# Reading a nanobody interface, one mutant at a time

The target is the Putative Se/S carrier protein-like domain-containing protein from Clostridium.

Target sequence: MISVQYYIVTFINTHEAIKAESEAKKVDMKFNVIPTPTQISKSCGISLKVDEENMPKIYELIEADKIVYKNIYYKNENNEIEVIK

Starting binder, a nanobody numbered sequentially along its chain: EVQLVESGGGLVEAGGSLRLSCVASGLKSDILLLAWFRQVPGQEREFVSHIRRYRGSTYYADSVKGRFTISRDNAKNAMYLQMNELKPDDTAVYYCAASSSLSRGPVSPSEIDFWGQGTQVTVSS

This is the structural model for those sequences.
Amino acid sequence: MISVQYYIVTFINTHEAIKAESEAKKVDMKFNVIPTPTQISKSCGISLKVDEENMPKIYELIEADKIVYKNIYYKNENNEIEVIK
Amino acid sequence: EVQLVESGGGLVEAGGSLRLSCVASGLKSDILLLAWFRQVPGQEREFVSHIRRYRGSTYYADSVKGRFTISRDNAKNAMYLQMNELKPDDTAVYYCAASSSLSRGPVSPSEIDFWGQGTQVTVSS
């Protein structure tokens, strides 16, 4: 079964999103840049799609002040989205 | 479910040492901080030390700095508190704690998501 469950990391503005993408590339983690789903934001935006196995790297970057996020969401297999942070 | 199990408490003479252990199970990726608190009957739980789960950086209350050392073994989901140069004032129930907090300084009990059962440390003069 191809997994459709993943985390979505959102940002306050484009600057923080671009910085986050750059930092994620530096640590060679797997992620995708996606448009922020309309279900979790009323404005157009850029988000990171991240698998569970790579979320520790996201938290490490947050703790190192290398990225600043707005929210972190989890999307389950039923396309239900819940706020994690 | 998250469970935190402390061990290593006991009776020790002043100036002695003890090593506390906390074995965790069920920790999810959003738990970012592991901590030790202590409590004397009739008082609020007092922050002792924490370690950032992923980064490994540590923070100590002034009262224990230089005497206590917190460490972790993520492969075993374990946290340790090495307590040296123990004083009678260190007598308390010591609690393992886990939190999703991003704080790098002292944390209050209200910021803790999960608590262990506690282990008694008694330091005799």

Every structure and every binding effect described here is computed; none has been measured.

## 1. Proline in place of Arg52

The starting binder is the first baseline. Arg52 sits in its second binding loop, CDR2. The model does not place this binder reliably on the target, so we cannot say what Arg52 touches.

Computationally, the binder carrying proline in place of Arg52 compares unfavorably with the baseline, which stays as it is. The mutant has no reliable placement either, so the contacts offer no explanation.

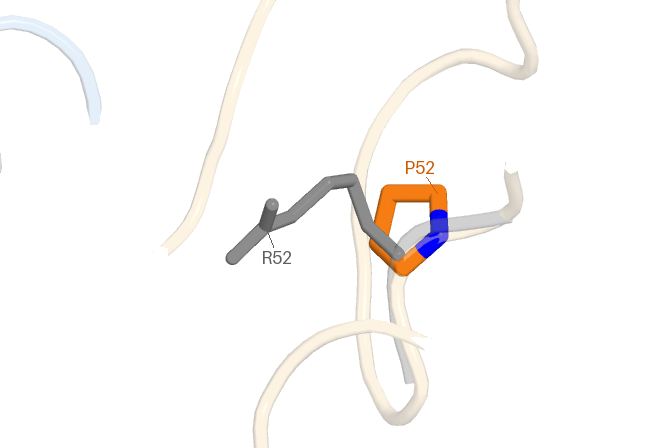
Close-up of proline (orange) in place of Arg52 (gray), with the old binder laid onto the new pose; target residues would be blue, but none is close enough to be drawn. Each close-up shows one of several predicted models, with close polar atoms joined by dashes; the discussion ignores those that don't recur across predictions.

## 2. Aspartate in place of Ser29

Ser29 is in CDR1, the first binding loop. Its partners in the baseline are also unknown. The swap exchanges a small, neutral side chain for a negatively charged one.

In our computational screen, aspartate in place of Ser29 is predicted to weaken binding, and the baseline is kept. With neither pose dependable, the reason stays open.

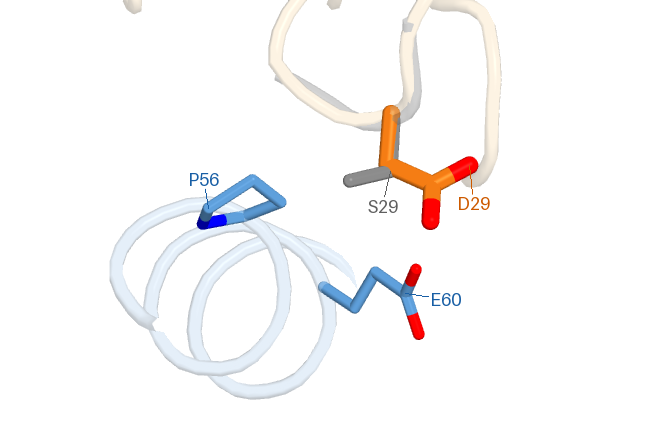
Close-up of aspartate in place of Ser29, with the old binder laid onto the new pose and target residues Pro56 and Glu60 drawn.

## 3. Glutamate in place of Asp30, phenylalanine in place of Leu102

This mutant carries two swaps. Asp30, in CDR1, becomes glutamate, which keeps the negative charge on a longer side chain. Leu102, in CDR3, becomes phenylalanine, trading an aliphatic side chain for an aromatic one. The old contacts of both are unknown.

Together, the two swaps are expected to raise affinity for the target, and the mutant becomes the baseline. Now there is a pose to read. Glu30 hydrogen-bonds to the target's Tyr7 and rests against Ile84. Phe102 lies against the target's Tyr59, Ile62, Glu63, Tyr69 and Lys85. Both sets of contacts look useful, but this mutant cannot tell us which swap matters more.

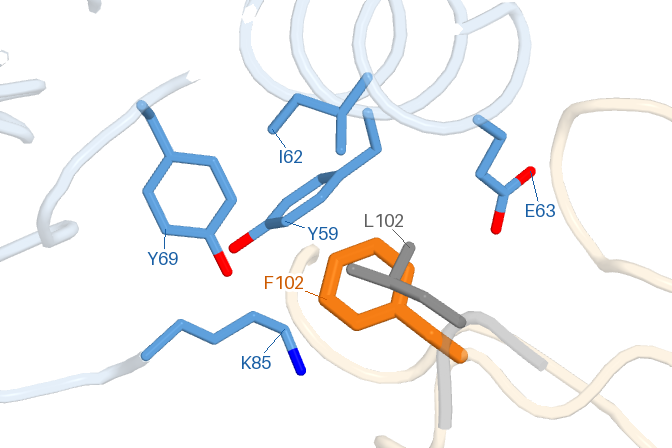
Close-up of phenylalanine in place of Leu102, with target residues Tyr59, Ile62, Glu63, Tyr69 and Lys85 drawn.

## 4. Proline in place of Ser29

We return to position 29 in CDR1. In the new baseline, the backbone of Ser29 hydrogen-bonds to the target's Glu52. Proline brings a compact, nonpolar ring.

The model suggests that proline in place of Ser29 leaves affinity for the target higher than before, so this mutant is the new baseline. Pro29 now nestles against the target's Tyr7, Glu52 and Met55. The backbone hydrogen bond is no longer seen; the nonpolar contact with Tyr7 and Met55 probably more than makes up for it.

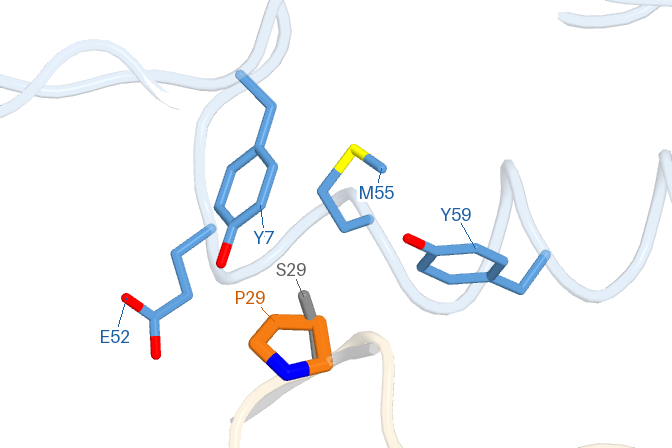
Close-up of proline in place of Ser29, with target residues Tyr7, Glu52, Met55 and Tyr59 drawn.

## 5. Arginine in place of Pro29

The same position is changed again, this time to a long, positively charged side chain. Pro29 touches the target's Tyr7, Glu52 and Met55. Since Glu52 is acidic, it is fair to wonder whether arginine might pair with it.

Should arginine replace Pro29, recognition of the target is predicted to deteriorate badly. The baseline stands. The model no longer finds a dependable pose, so no pairing with Glu52 can be claimed. Arginine's size and charge probably suit this spot poorly.

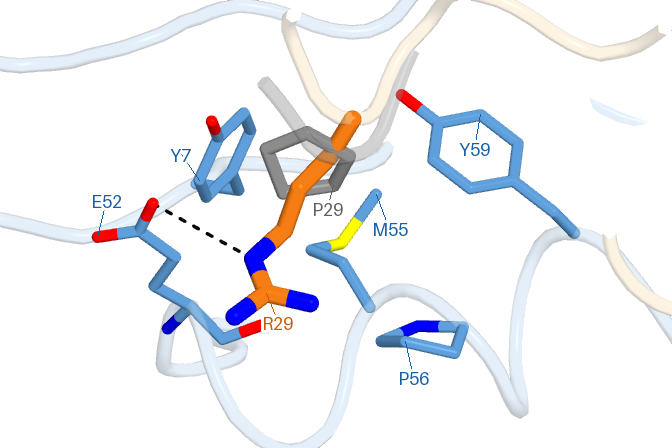
Close-up of arginine in place of Pro29, with target residues Tyr7, Glu52, Met55, Pro56 and Tyr59 drawn.

## 6. Glycine in place of Tyr54, serine in place of Arg55

Two neighbors in CDR2 shrink together. Tyr54 lies against the target's Pro56, Tyr59 and Glu60, while Arg55 covers Glu63 and Ala64.

Computationally, the binder carrying both swaps compares very unfavorably with the baseline, which is retained. The mutant has no trustworthy pose. The likely reason is the loss of two large side chains' worth of contact, though the pair cannot show how much each contributes.

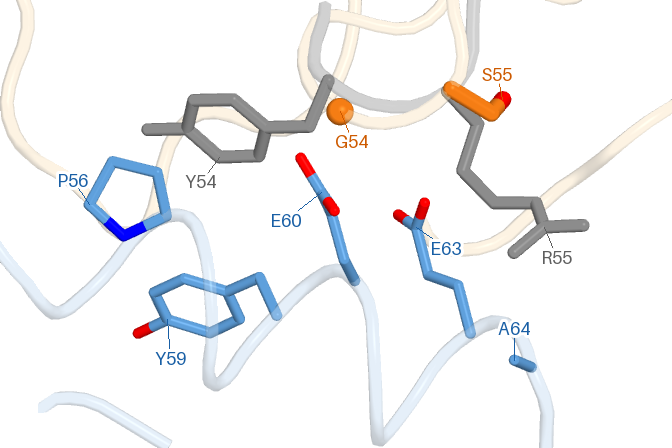
Close-up of glycine in place of Tyr54 and serine in place of Arg55, with the mutant laid onto the earlier design's pose and target residues Pro56, Tyr59, Glu60, Glu63 and Ala64 drawn.

## 7. Tyrosine in place of Arg55

Here Arg55 changes alone, from a charged side chain to an aromatic one. In the baseline it rests on the target's Glu63 and Ala64.

In our computational screen, tyrosine in place of Arg55 is predicted to strengthen binding, and the mutant becomes the baseline. Tyr55 touches the same two residues, Glu63 and Ala64, while Phe102 loses its contact with the target's Tyr59. The contact list therefore does not explain the gain; an aromatic ring may simply cover this patch better.

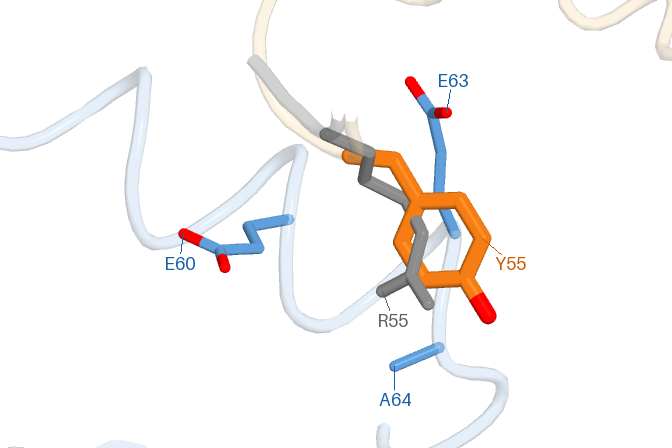
Close-up of tyrosine in place of Arg55, with target residues Glu60, Glu63 and Ala64 drawn.

## 8. Tryptophan in place of Leu32

Leu32, in CDR1, sits against the target's Tyr59. Tryptophan is also largely nonpolar, but much bulkier.

Tryptophan in place of Leu32 is expected to lower affinity for the target sharply, and the baseline is unchanged. No reliable pose remains to show where the new ring goes. Crowding is a plausible cause, given the difference in size.

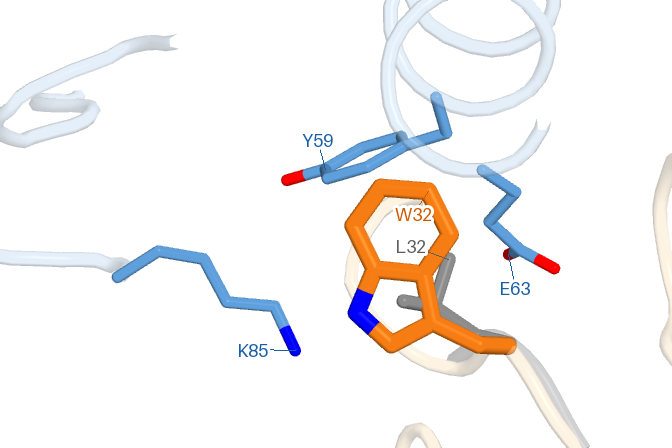
Close-up of tryptophan in place of Leu32, with the mutant laid onto the earlier design's pose and target residues Tyr59, Glu63 and Lys85 drawn.

## 9. Tryptophan in place of Pro29, valine in place of Tyr54

This mutant pairs a larger side chain in CDR1 with a smaller one in CDR2. Pro29 touches the target's Tyr7, Glu52 and Met55; Tyr54 touches Pro56 and Tyr59.

The model suggests that the two swaps together leave affinity for the target far lower than before. The baseline stays, and the mutant's pose is not dependable. Tryptophan may be too big for the proline's place, and valine lacks tyrosine's aromatic ring, but the two effects cannot be separated here.

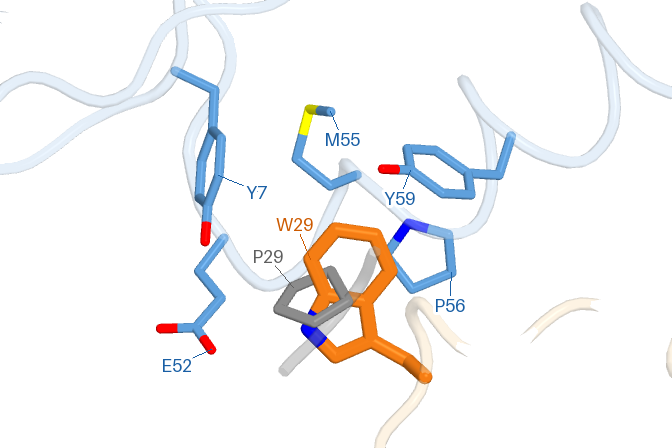
Close-up of tryptophan in place of Pro29, with target residues Tyr7, Glu52, Met55, Pro56 and Tyr59 drawn.

## 10. Asparagine in place of Pro29

Asparagine is much smaller than arginine or tryptophan, but polar. It replaces Pro29 and its contacts with the target's Tyr7, Glu52 and Met55.

Should asparagine replace Pro29, recognition of the target is predicted to deteriorate greatly, so the baseline holds. This time a pose survives. Asn29 hydrogen-bonds to the backbone of Glu52 and touches Pro56, but the contacts with Tyr7 and Met55 are gone. Elsewhere, Glu30 leaves Tyr59 and gains a backbone hydrogen bond to Lys85, Arg52 lies against Glu63, and Arg104 forms a salt bridge with Asp65. These gains evidently do not compensate; a polar side chain probably suits this spot less well than proline.

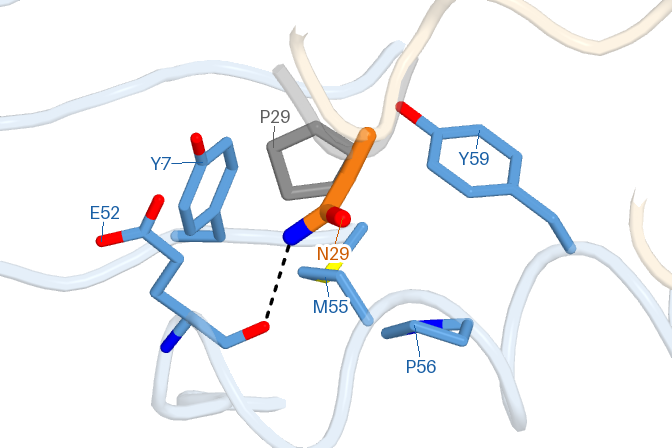
Close-up of asparagine in place of Pro29, with target residues Tyr7, Glu52, Met55, Pro56 and Tyr59 drawn.

## 11. Phenylalanine in place of Tyr54

Phenylalanine keeps tyrosine's ring and drops its hydroxyl. Tyr54, in CDR2, rests on the target's Pro56 and Tyr59.

Computationally, the binder carrying phenylalanine in place of Tyr54 compares about evenly with the baseline, which is not replaced. Phe54 touches Pro56 and Glu60. The hydroxyl is probably dispensable, with the ring doing most of the work.

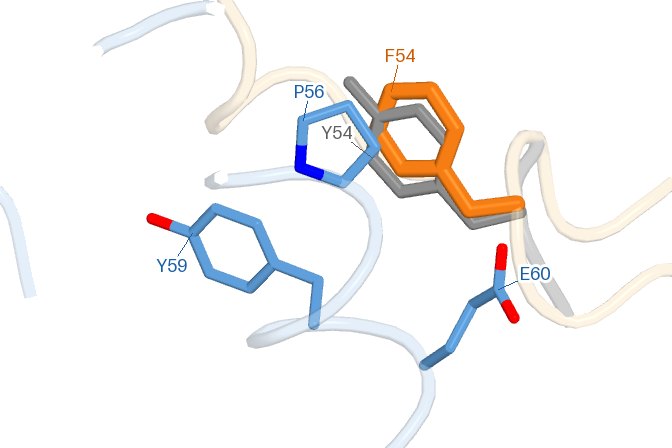
Close-up of phenylalanine in place of Tyr54, with target residues Pro56, Tyr59 and Glu60 drawn.

## 12. Tryptophan in place of Ser100, tyrosine in place of Arg104

Both swaps fall in CDR3. The backbone of Ser100 hydrogen-bonds to the target's Lys85, and the side chain of Arg104 hydrogen-bonds to the backbone of Glu63.

In our computational screen, this pair of swaps is predicted to weaken binding severely, and the baseline remains. No trustworthy pose is left. Tryptophan's bulk and the loss of arginine's charge are both possible causes, and nothing here divides the blame.

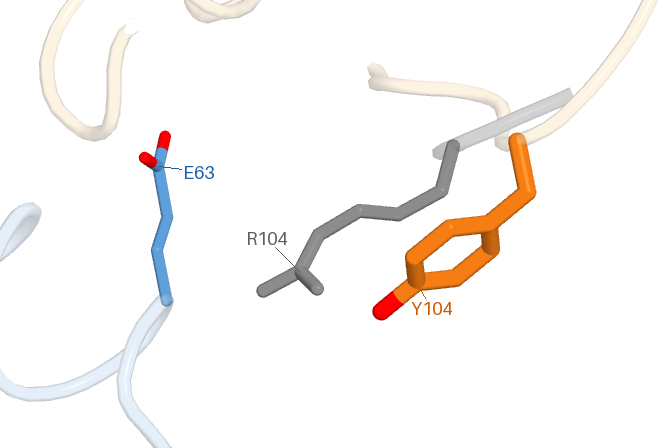
Close-up of tyrosine in place of Arg104, with target residue Glu63 drawn.

## 13. Arginine in place of Tyr55, asparagine in place of Ser100

One swap puts arginine back at position 55, where Tyr55 covers the target's Glu63 and Ala64. The other replaces Ser100, whose backbone hydrogen-bonds to Lys85.

Together, these swaps are expected to lower affinity for the target, and the baseline is kept. Yet Arg55 still touches Glu63 and Ala64, and the backbone of Asn100 still bonds to Lys85. The contacts do not account for the drop, although it agrees with the earlier mutant in which tyrosine replaced Arg55 alone.

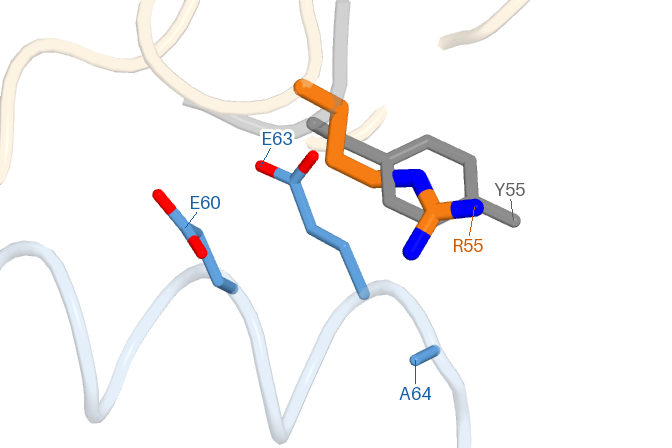
Close-up of arginine in place of Tyr55, with target residues Glu60, Glu63 and Ala64 drawn.

## 14. Leucine in place of Phe102

This swap restores the original CDR3 residue and so tests position 102 by itself. Phe102 lies against the target's Ile62, Glu63, Tyr69 and Lys85.

The model suggests that leucine in place of Phe102 leaves affinity for the target lower than before, so the baseline stays. Leu102 reaches only Glu63. Leu32 now meets Lys85, Arg52 lies against Glu63, and Arg104 forms a salt bridge with Asp65, apparently without making good the loss. The smaller, nonaromatic side chain probably covers too little of the surface.

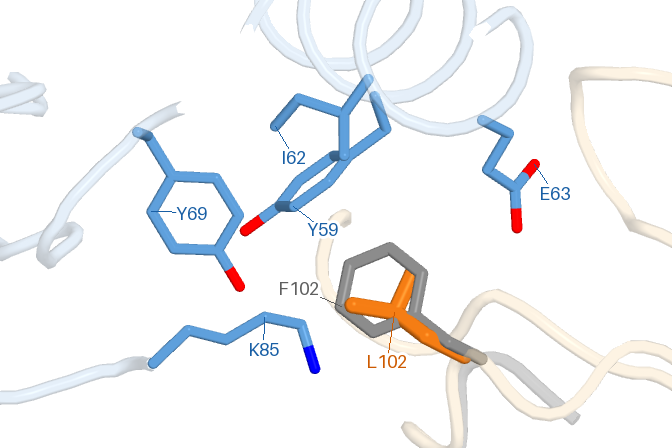
Close-up of leucine in place of Phe102, with target residues Tyr59, Ile62, Glu63, Tyr69 and Lys85 drawn.

## 15. Tyrosine in place of Glu30

Glu30, in CDR1, hydrogen-bonds to the target's Tyr7 and touches Tyr59 and Ile84. Tyrosine removes the charge and adds a bulky ring.

Should tyrosine replace Glu30, recognition of the target is predicted to deteriorate severely. The baseline holds. The mutant's pose is unreliable, but lost charge and added bulk are both likely contributors.

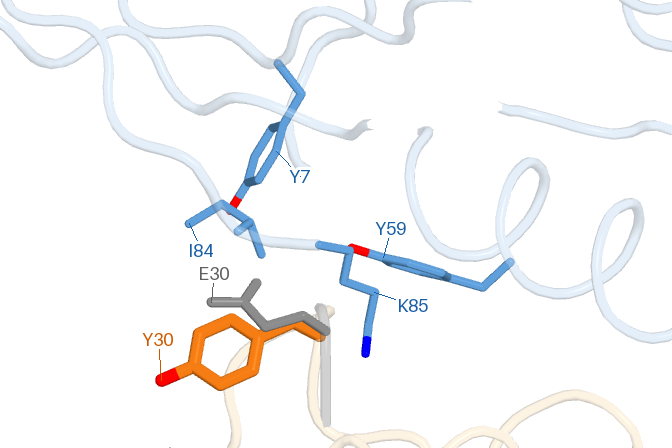
Close-up of tyrosine in place of Glu30, with target residues Tyr7, Tyr59, Ile84 and Lys85 drawn.

## 16. Methionine in place of Glu30

Methionine is close to glutamate in length but uncharged. The residue it replaces bonds to the target's Tyr7 and also touches Tyr59 and Ile84.

Computationally, the binder carrying methionine in place of Glu30 compares very unfavorably with the baseline, which remains. Met30 keeps only Ile84, and Pro29 loses Tyr7. New contacts appear from Leu32 to Lys85 and from Phe102 to Tyr59, along with a salt bridge between Arg104 and Asp65. Losing the hydrogen bond to Tyr7 is a likely part of the cost.

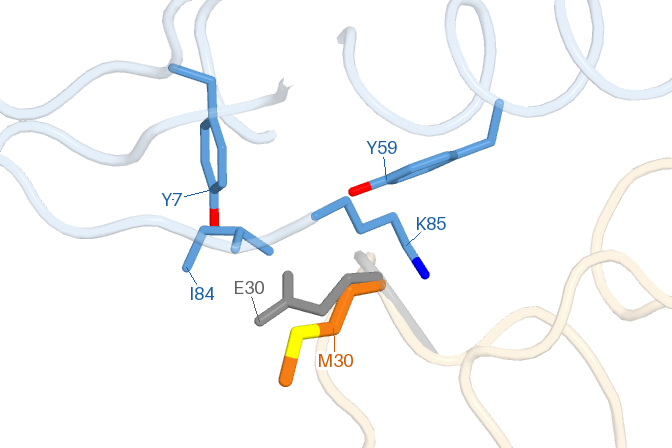
Close-up of methionine in place of Glu30, with target residues Tyr7, Tyr59, Ile84 and Lys85 drawn.

## 17. Proline in place of Arg52, glutamate in place of Phe102

Arg52 now has a visible role: a salt bridge with the target's Glu63. Phe102 covers Ile62, Glu63, Tyr69 and Lys85. One swap removes a positive charge, and the other puts a negative charge where an aromatic ring was.

In our computational screen, the two swaps together are predicted to weaken binding drastically, and the baseline stands. No dependable pose remains. Both changes are electrostatically awkward near Glu63, but their shares cannot be separated.

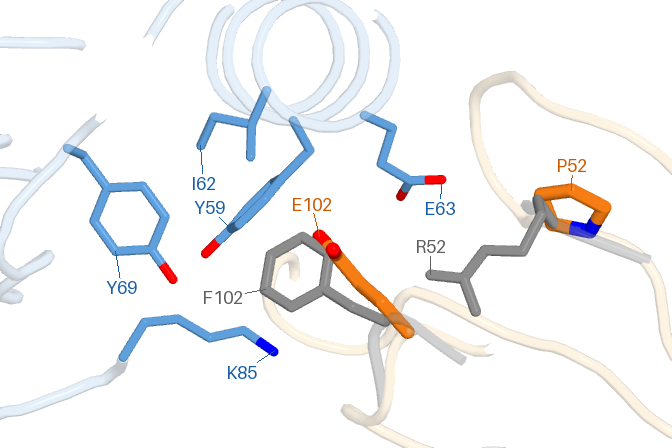
Close-up of glutamate in place of Phe102 and proline in place of Arg52, with the mutant laid onto the earlier design's pose and target residues Tyr59, Ile62, Glu63, Tyr69 and Lys85 drawn.

## 18. Valine in place of Glu30

Valine is small and nonpolar. It replaces Glu30, with its hydrogen bond to the target's Tyr7 and its contacts with Tyr59 and Ile84.

Valine in place of Glu30 is expected to lower affinity for the target, and the baseline is unchanged. Val30 touches Tyr59, Ile84 and Lys85, but the hydrogen bond to Tyr7 is gone, and Pro29 loses Tyr7 too. Nonpolar contact alone probably does not replace that polar link.

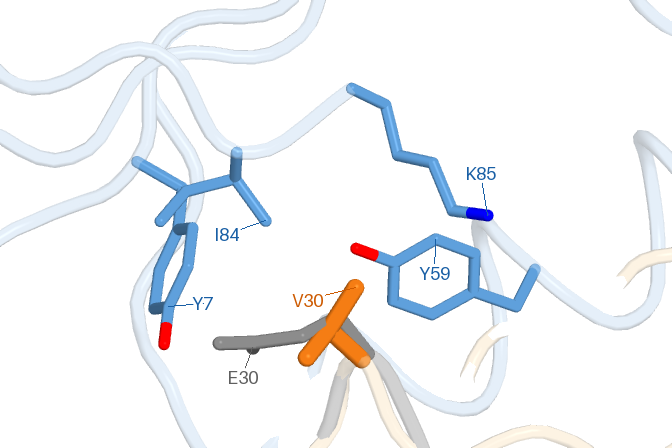
Close-up of valine in place of Glu30, with target residues Tyr7, Tyr59, Ile84 and Lys85 drawn.

## The best design

The overall best is the mutant with tyrosine in place of Arg55, which also carries Pro29, Glu30 and Phe102. It is predicted to bind far better than the starting binder, and its modelled interface is confident.

Final binder sequence: EVQLVESGGGLVEAGGSLRLSCVASGLKPEILLLAWFRQVPGQEREFVSHIRRYYGSTYYADSVKGRFTISRDNAKNAMYLQMNELKPDDTAVYYCAASSSFSRGPVSPSEIDFWGQGTQVTVSS

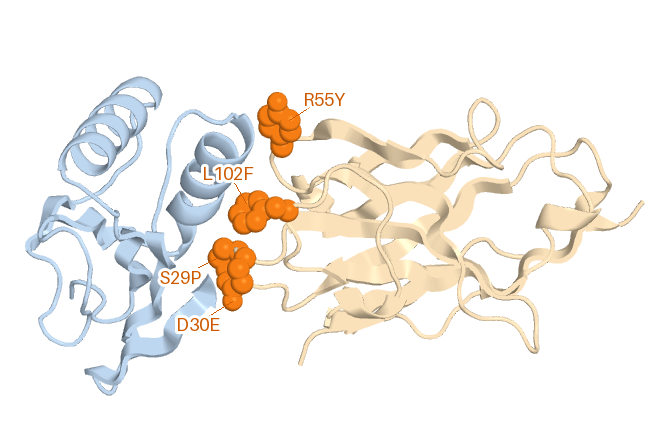
The whole final complex, with the target pale blue, the binder pale orange and the side chains that differ from the start shown as orange spheres.

## What this target wants from a binder

The predictions favor a binder that uses all three loops. In CDR1, position 29 favors compact, nonpolar proline near the target's Tyr7 and Met55; arginine and asparagine both fare much worse. Position 30 favors glutamate, which bonds to Tyr7; tyrosine, methionine and valine all lose ground. Position 32 favors leucine over bulky tryptophan.

In CDR2, position 54 favors an aromatic ring against Pro56, with or without a hydroxyl. Position 55 favors tyrosine over arginine beside Glu63 and Ala64, for reasons the contacts leave unclear. Arg52 pairs with Glu63 and looks worth keeping, although its removal from a well-placed binder is seen only alongside another swap.

In CDR3, position 102 favors phenylalanine, whose broad contact leucine does not match. Arg104 and the backbone of Ser100 also make hydrogen bonds, but no mutant tests either residue alone. Overall, the predictions advise against oversized side chains in CDR1, against losing the aromatic rings at 54 and 102, and against giving up the glutamate that meets Tyr7.